The target was a DUF4352 domain-containing protein from Microbacteriaceae.

Target sequence: MVEATWGQVADLGNGVQATIADSKRLEVKAETPGETSGPAVALTVELTNKSQGSIDVGSPIVTLTDQAGVLGQPTTSSPFKPFTGSVAPGKSAAAVLVFLVPRSDAGPFKLSVTYAAGQPTALFSGTI

Starting nanobody, numbered sequentially along the chain: EVQLVESGGGLVQAGGSLRLSCVASGINLRLWASAWYRQPPGNERDWVATIFLTNIKYADSVKGRFTVSRDNAKNTLYLQMNSLEPEDTATYYCWDKREDIWGQGTLVTVSS

Co-folded model of the target and the binder:
Amino acid sequence: MVEATWGQVADLGNGVQATIADSKRLEVKAETPGETSGPAVALTVELTNKSQGSIDVGSPIVTLTDQAGVLGQPTTSSPFKPFTGSVAPGKSAAAVLVFLVPRSDAGPFKLSVTYAAGQPTALFSGTI
Amino acid sequence: EVQLVESGGGLVQAGGSLRLSCVASGINLRLWASAWYRQPPGNERDWVATIFLTNIKYADSVKGRFTVSRDNAKNTLYLQMNSLEPEDTATYYCWDKREDIWGQGTLVTVSS
Repeated sequence: MVEATWGQVADLGNGVQATIADSKRLEVKAETPGETSGPAVALTVELTNKSQGSIDVGSPIVTLTDQAGVLGQPTTSSPFKPFTGSVAPGKSAAAVLVFLVPRSDAGPFKLSVTYAAGQPTALFSGTI
Repeated sequence: EVQLVESGGGLVQAGGSLRLSCVASGINLRLWASAWYRQPPGNERDWVATIFLTNIKYADSVKGRFTVSRDNAKNTLYLQMNSLEPEDTATYYCWDKREDIWGQGTLVTVSS
């Protein structure tokens, strides 16, 4: 587990670095049945591969919690964009993760990111 | 080629259970939302359940009786249907949001 705040680099110790490049509040409109419209936060996660081999980023495990430990609901509503494929040595990839949270929830929040099963976890904290 | 293939349908008595499977190829189900729909004979296709990461939602008519799950290693979406009623009779389809594609469907018939 590697801890950081928004904007800091989490060095996972395996040649992969993670950071939260952007965070914002927005209203989302759900277009997928079962997903909910409403107030949300969008977090841009960047991964940089400084290792010598390609890394697979197609299986992230992510959770967002508020100060009380309440989970934000992940959604595929715009501007959601998953990590795709793999990241070649020296390259970076970004995802935009979107979670429904009540407008009144001021945080602070914690974002737990494991970019693939069995890899180190980054825990980011901050306000949005 | 991206493909979804449903299986597990059949004839079951009211009160019984069935487990449906949807095997995906050419896409990774865990990257986007996946859903189950059903189409009763002579009716429109109705939403049943959606799964995305930890977010799982059900239509009110099936809540508490149906459970969606996903096996990421097998790239397979499941629908466990318990306490089946004749009104659950329908062709069941899985759906992938990223590609906006459907499987061929699997027929479930619940007899009274």

All structures and binding effects here were predicted from modelled interfaces, and none was measured.

## Trial 1

The nanobody received K57->S in CDR2 and W95->Y in CDR3, where the old side chains had rested against target G34 and T32, respectively. The pair underperformed the starting design in silico, and no reliable binding pose emerged. Smaller side chains may have left this target loop poorly supported, but their effects could not be separated.

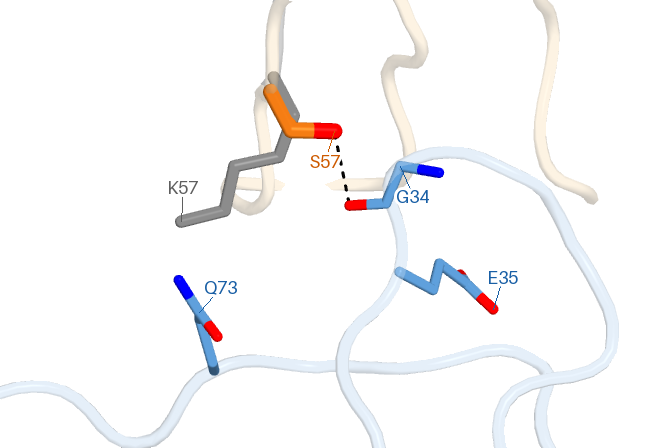
K57->S near target G34, E35 and Q73, with the old side chain in gray, the new one in orange and target residues in blue. Dashes in these pictures mark polar contacts in a single prediction; the description keeps to bonds found in a majority of the models.

## Trial 2

T50->V and K57->D changed two CDR2 residues, the first hydrogen-bonded to the backbone of target P33 and the second touching target G34. This variant scored far below the starting design and could not be placed with confidence. Valine has threonine's shape without its hydroxyl, so losing that bond was a plausible cause, although the aspartate may have contributed.

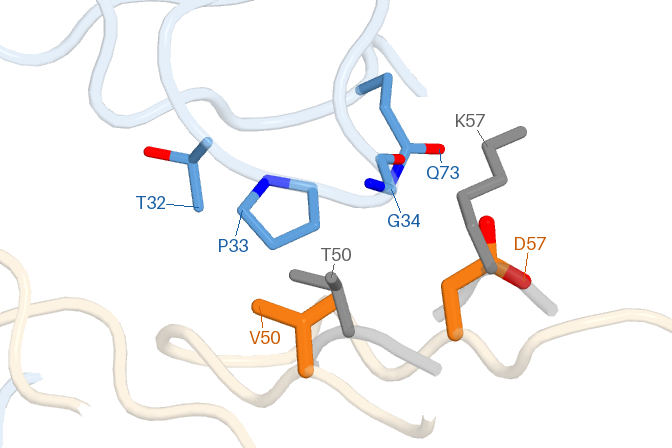
T50->V and K57->D beside target T32, P33, G34 and Q73.

## Trial 3

L53->Q replaced a CDR2 leucine lying against target P74, and K97->R replaced a CDR3 lysine hydrogen-bonded to target T32 and T76. Together they outperformed the starting design in silico and became the template, the best design so far.

Q53 still touched P74, while R97 kept the hydrogen bonds and added a salt bridge to target E31. Nanobody Y37 and W95 gained contact with target P33, and nanobody N55 lost its hydrogen bond to the P74 backbone. Arginine's reach suited the acidic neighbor, but neither replacement could take the credit alone.

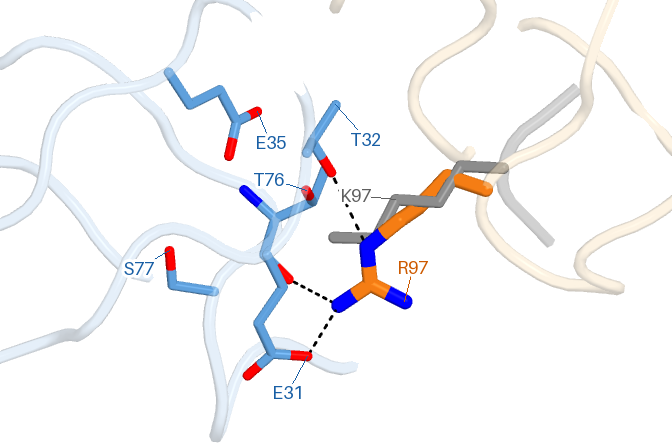
K97->R among target E31, T32, E35 and T76.

## Trial 4

Q53->A shortened the nanobody side chain touching target P74, and R97->K changed the one paired with target E31. The result scored below the template. Alanine still reached P74 and lysine still bonded to target T32 and T76, but the salt bridge disappeared, as did the contacts of nanobody Y37 and W95 with target P33. Either replacement could have been responsible.

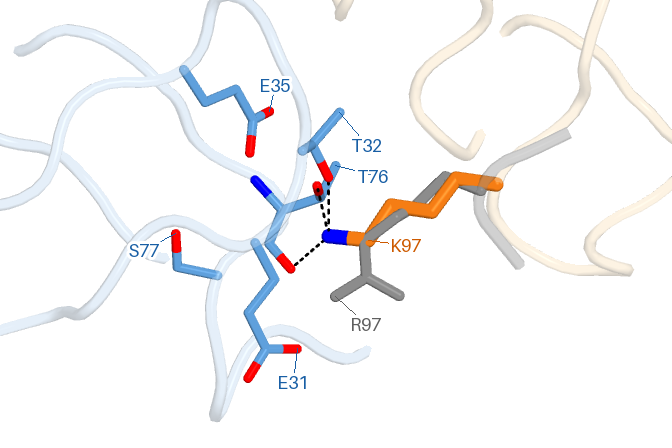
R97->K near target E31, T32 and T76.

## Trial 5

N55->L was made in CDR2, where the asparagine touched target P74. On its own it outperformed the template in silico, and it was carried forward with Q53 and R97. Leucine lay across target E35, Q73 and P74, while nanobody R97 lost some packing with target E31 but kept the salt bridge. A nonpolar side chain probably suited the proline ring and the aliphatic stems of its neighbors.

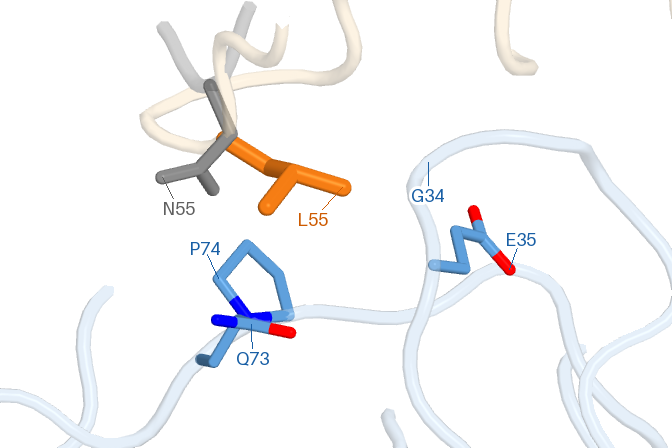
N55->L beside target E35, Q73 and P74.

## Trial 6

K57->E reversed the charge of the nanobody residue against target G34, while R97->K replaced the partner of target E31, T32 and T76. The variant scored about level with the template, which was kept.

E57 still touched G34, and K97 bonded to both threonines without the salt bridge. Nanobody Y37 and W95 left target P33, and nanobody L55 left target P74. A positive charge at 57 therefore seemed unnecessary.

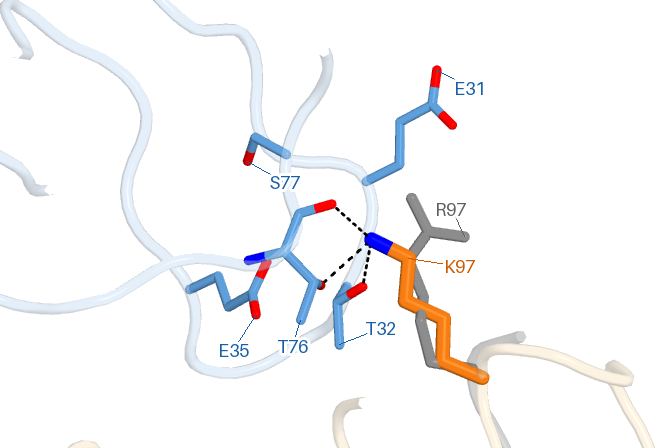
R97->K alongside target E31, T32, E35 and T76.

## Trial 7

A33->S added a hydroxyl to a CDR1 alanine that only grazed target T32, E35 and T76. It underperformed the template in silico by a wide margin. Serine formed hydrogen bonds to E35 and T76, yet nanobody Y37 and W95 lost contact with target P33. Even this small addition may have disturbed how the target loop seated.

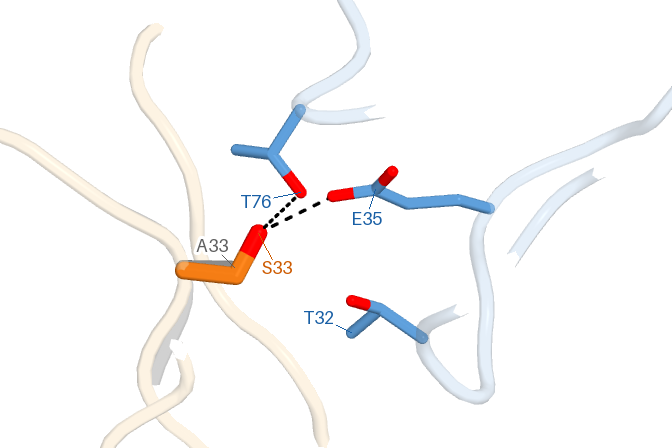
A33->S among target T32, E35 and T76.

## Trial 8

L55->N and R97->K restored two starting nanobody residues, replacing the leucine across target E35, Q73 and P74 and the arginine paired with target E31. This combination scored below the template.

N55 touched Q73 and P74 and bonded to the P74 backbone, but did not reach E35. K97 formed a salt bridge with E35 instead of E31, and nanobody Y37 and W95 again left target P33. The drop fitted the preference for leucine seen in trial 5.

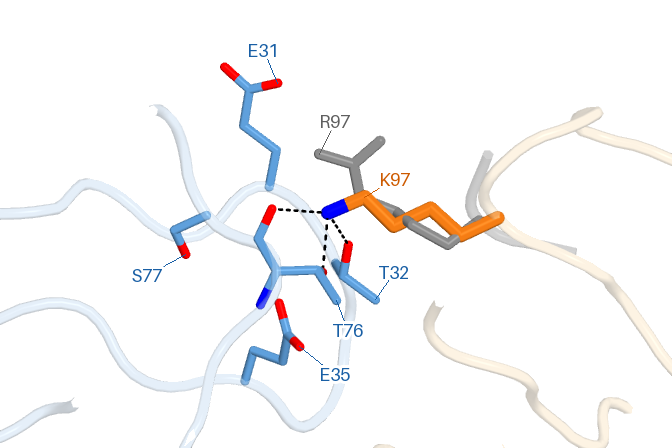
R97->K with target E31, E35 and T76 nearby.

## Trial 9

The nanobody's K57->Q replaced the contact with target G34, and W95->L replaced the ring against target T32 and P33. The pair fell far below the template in score, with no dependable pose. Since position 57 had accepted glutamate, losing the broad indole was the likelier cause, as in trial 1, though W95 was never changed alone.

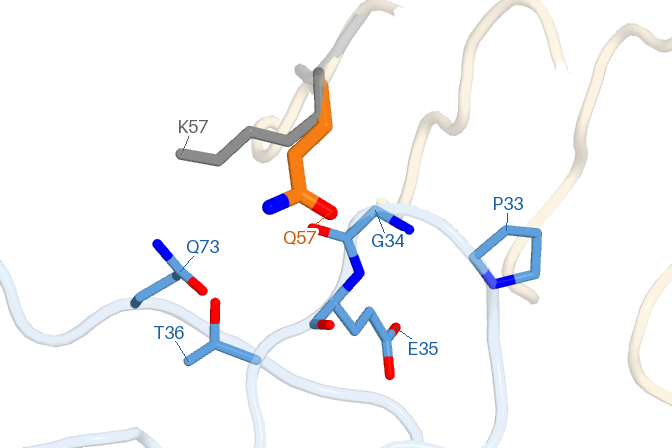
K57->Q near target P33, G34 and E35, with the variant laid onto the earlier design's pose.

## Trial 10

A33->Q lengthened the nanobody side chain skirting target T32, E35 and T76, and R97->K replaced the partner of target E31. In silico, the variant heavily underperformed the template.

Q33 bonded to T32, while K97 lost T32 and switched its salt bridge to E35. Nanobody L31, Y37 and L55 lost contact with target P82, P33 and E35, respectively. Such scattered losses suggested that glutamine displaced the interface, though its effect was not isolated.

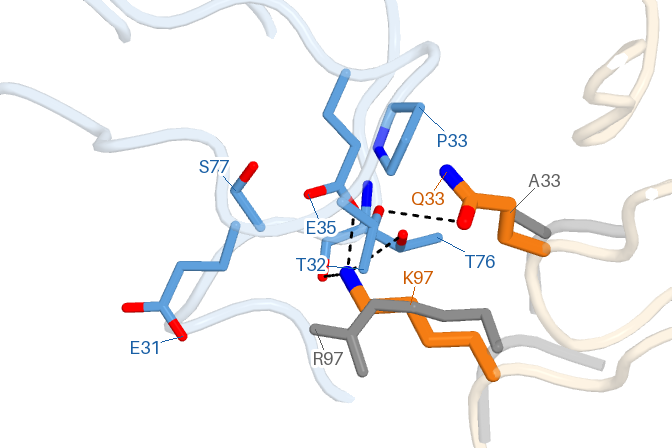
R97->K and A33->Q near target E31, T32, E35 and T76.

## Trial 11

F52->N removed a CDR2 ring nestled against target P74, T75, T76 and F80. The replacement scored below the template. Asparagine bonded to target E35 and the P74 backbone, and nanobody Q53 shifted from P74 to F80. Nanobody W32 lost T76 and nanobody L55 lost E35. The polar bonds apparently could not make up for broad aromatic packing.

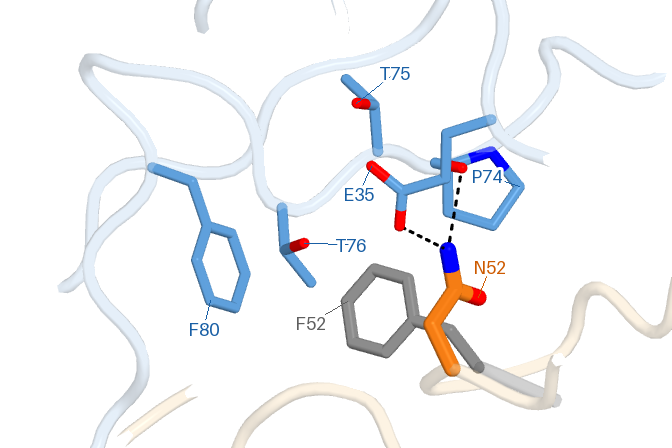
F52->N beside target E35, P74, T75, T76 and F80.

## Trial 12

T50->S removed a methyl group from the nanobody residue bonded to the backbone of target P33. It scored far below the template, and its placement on the target was uncertain. A hydroxyl was thus not sufficient; threonine's methyl may have oriented it or filled space beside the loop.

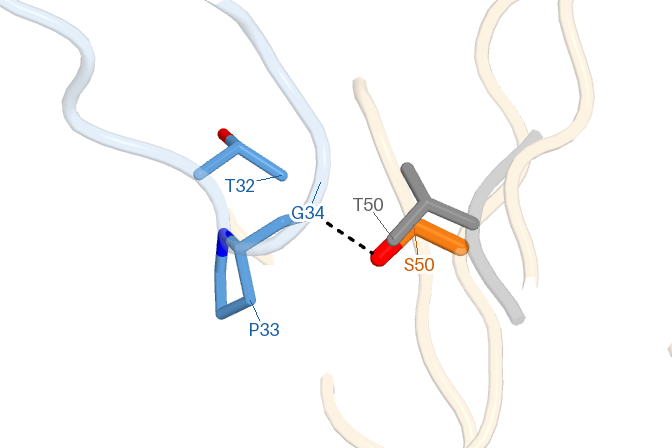
T50->S next to target T32, P33 and G34.

## Trial 13

R97->K was made alone, at the nanobody position engaging target E31, T32 and T76. It scored much the same as the template, which stayed in place. Lysine kept the E31 salt bridge and bonded to both threonines, although nanobody Y37 and W95 lost target P33.

Either long, basic side chain seemed to serve, and those P33 contacts appeared dispensable. By inference, the partner replacements at 53, 55 and 33 mattered more in trials 3, 4, 8 and 10.

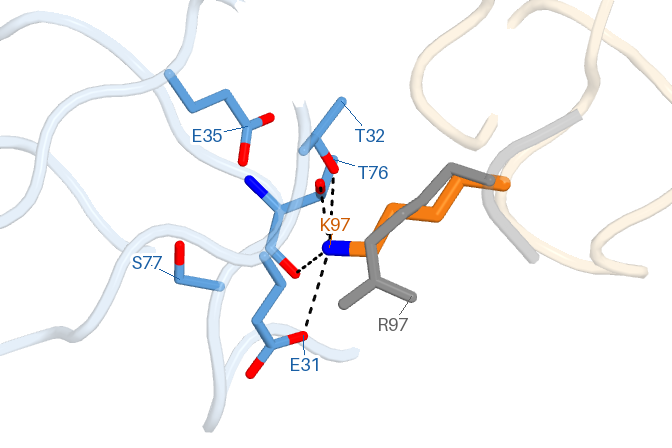
R97->K among target E31, T32 and T76.

## Trial 14

W32->Y altered the CDR1 ring lying against target T76, F80 and P82. Tyrosine underperformed the template in silico. It retained F80 and P82 but not T76, and nanobody L55 lost target P74. The smaller ring probably could not span the whole patch.

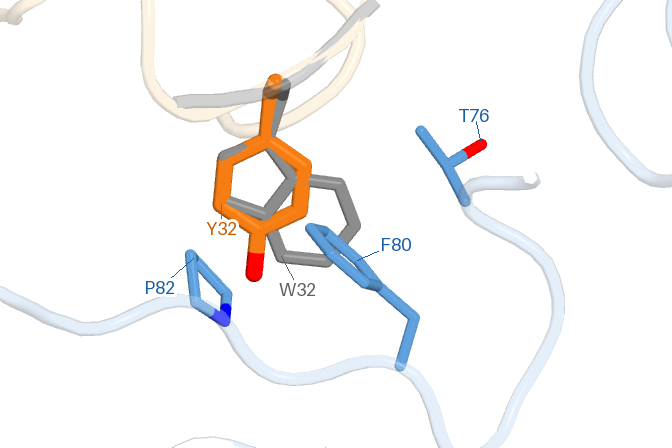
W32->Y against target T76, F80 and P82.

## Trial 15

T50->L and F52->Q replaced the nanobody's hydrogen bond donor to target P33 and its ring against target P74, T75, T76 and F80. The variant scored far below the template and gave no convincing pose. Both positions had been sensitive individually, so losing the hydroxyl and the ring may each have contributed.

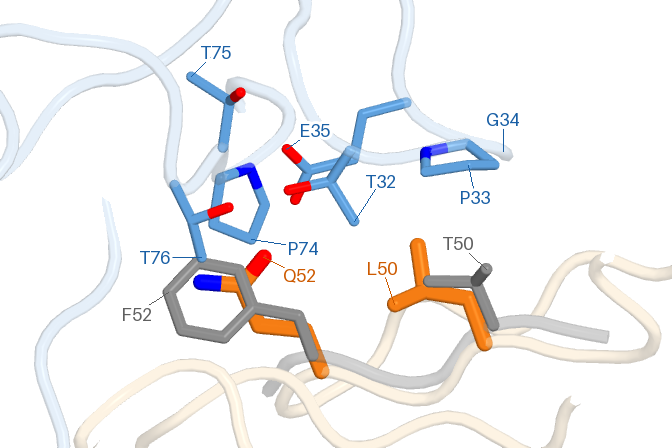
F52->Q and T50->L near target P33, E35, P74 and T76.

## Trial 16

R97->G removed the nanobody side chain linking target E31, T32 and T76. It underperformed the template sharply in silico, leaving the binding mode unresolved. Unlike lysine, glycine could offer no side-chain bonds, and it may also have loosened CDR3.

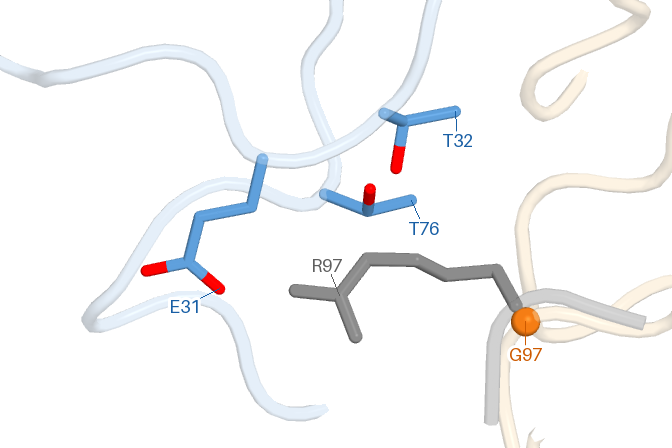
R97->G near target E31, T32 and T76, with the variant laid onto the earlier design's pose.

## Trial 17

A33->L put a bulky nonpolar group where the nanobody's alanine had brushed target T32, E35 and T76. The score fell far below the template's. Leucine pressed against those residues, but nanobody L31 lost target P82, W95 lost target P33, and R97 lost its salt bridge to target E31. With polar and nonpolar replacements faring alike, limited room was the simplest explanation.

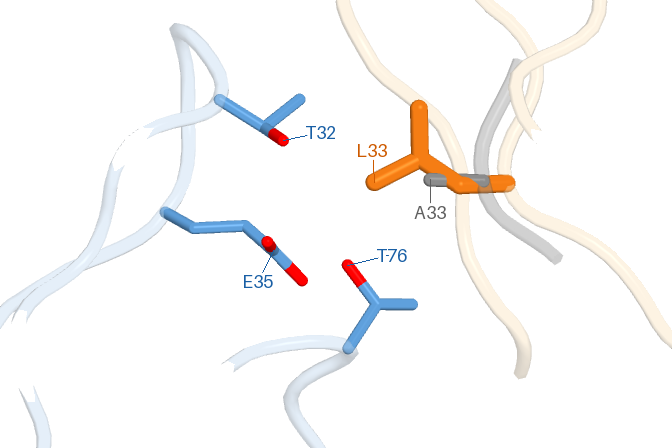
A33->L among target T32, E35 and T76.

## Trial 18

F52->P replaced the nanobody ring against target P74, T75, T76 and F80, and T54->R replaced a CDR2 residue only just reaching P74. Together they scored far below the template, and no trustworthy pose was found. Proline removed the aromatic surface and may have distorted CDR2; the arginine's part remained unknown.

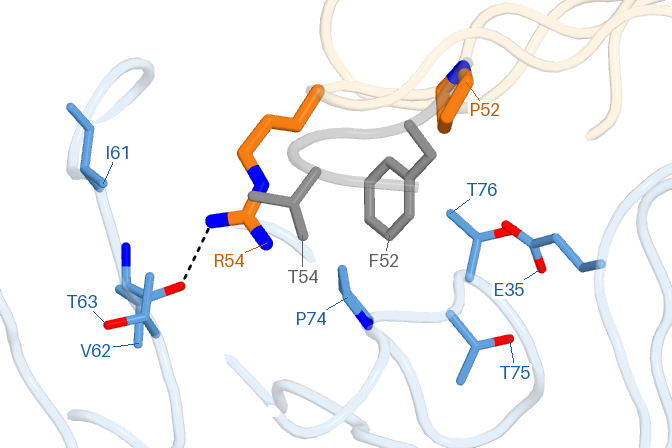
F52->P and T54->R near target V62, P74, T75 and T76.

## The final design

The best design came from trial 5 and carried L53->Q, N55->L and K97->R. It far outperformed the starting nanobody in silico, with moderate confidence in its predicted interface.

Final sequence: EVQLVESGGGLVQAGGSLRLSCVASGINLRLWASAWYRQPPGNERDWVATIFQTLIKYADSVKGRFTVSRDNAKNTLYLQMNSLEPEDTATYYCWDRREDIWGQGTLVTVSS

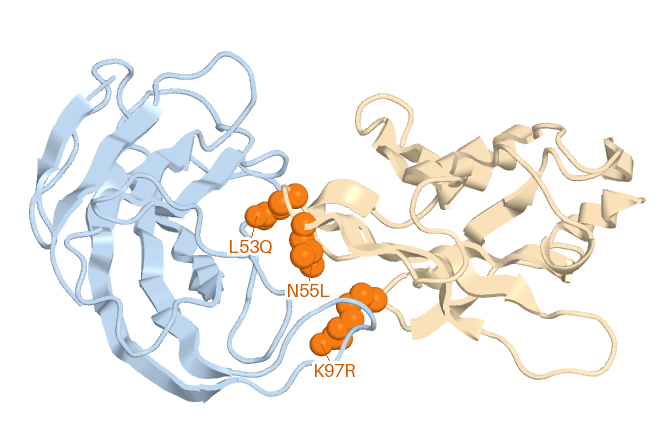
The final complex, with the target in pale blue, the nanobody in pale orange and side chains that differ from the start as orange spheres.

Against this largely loop-built surface, the predictions favored large aromatics on the nanobody: W32 against target T76, F80 and P82, and F52 against target P74 to T76 and F80. They also favored nonpolar L55 across target E35, Q73 and P74. At target E31, T32 and T76, the preference was for a long, basic residue at nanobody 97, either arginine or lysine. Nanobody 50 needed threonine for the target P33 backbone, and nanobody 33 did best as alanine.

Support for nanobody Q53 and W95 was indirect, and position 57 tolerated a charge reversal. Nanobody R30, L31 and W47 also touched the target but went untested. The predictions argued against enlarging residue 33, replacing T50 even conservatively, stripping the side chain from 97, or trading broad packing at 32, 52 and 55 for smaller or more polar groups, even when those made new hydrogen bonds.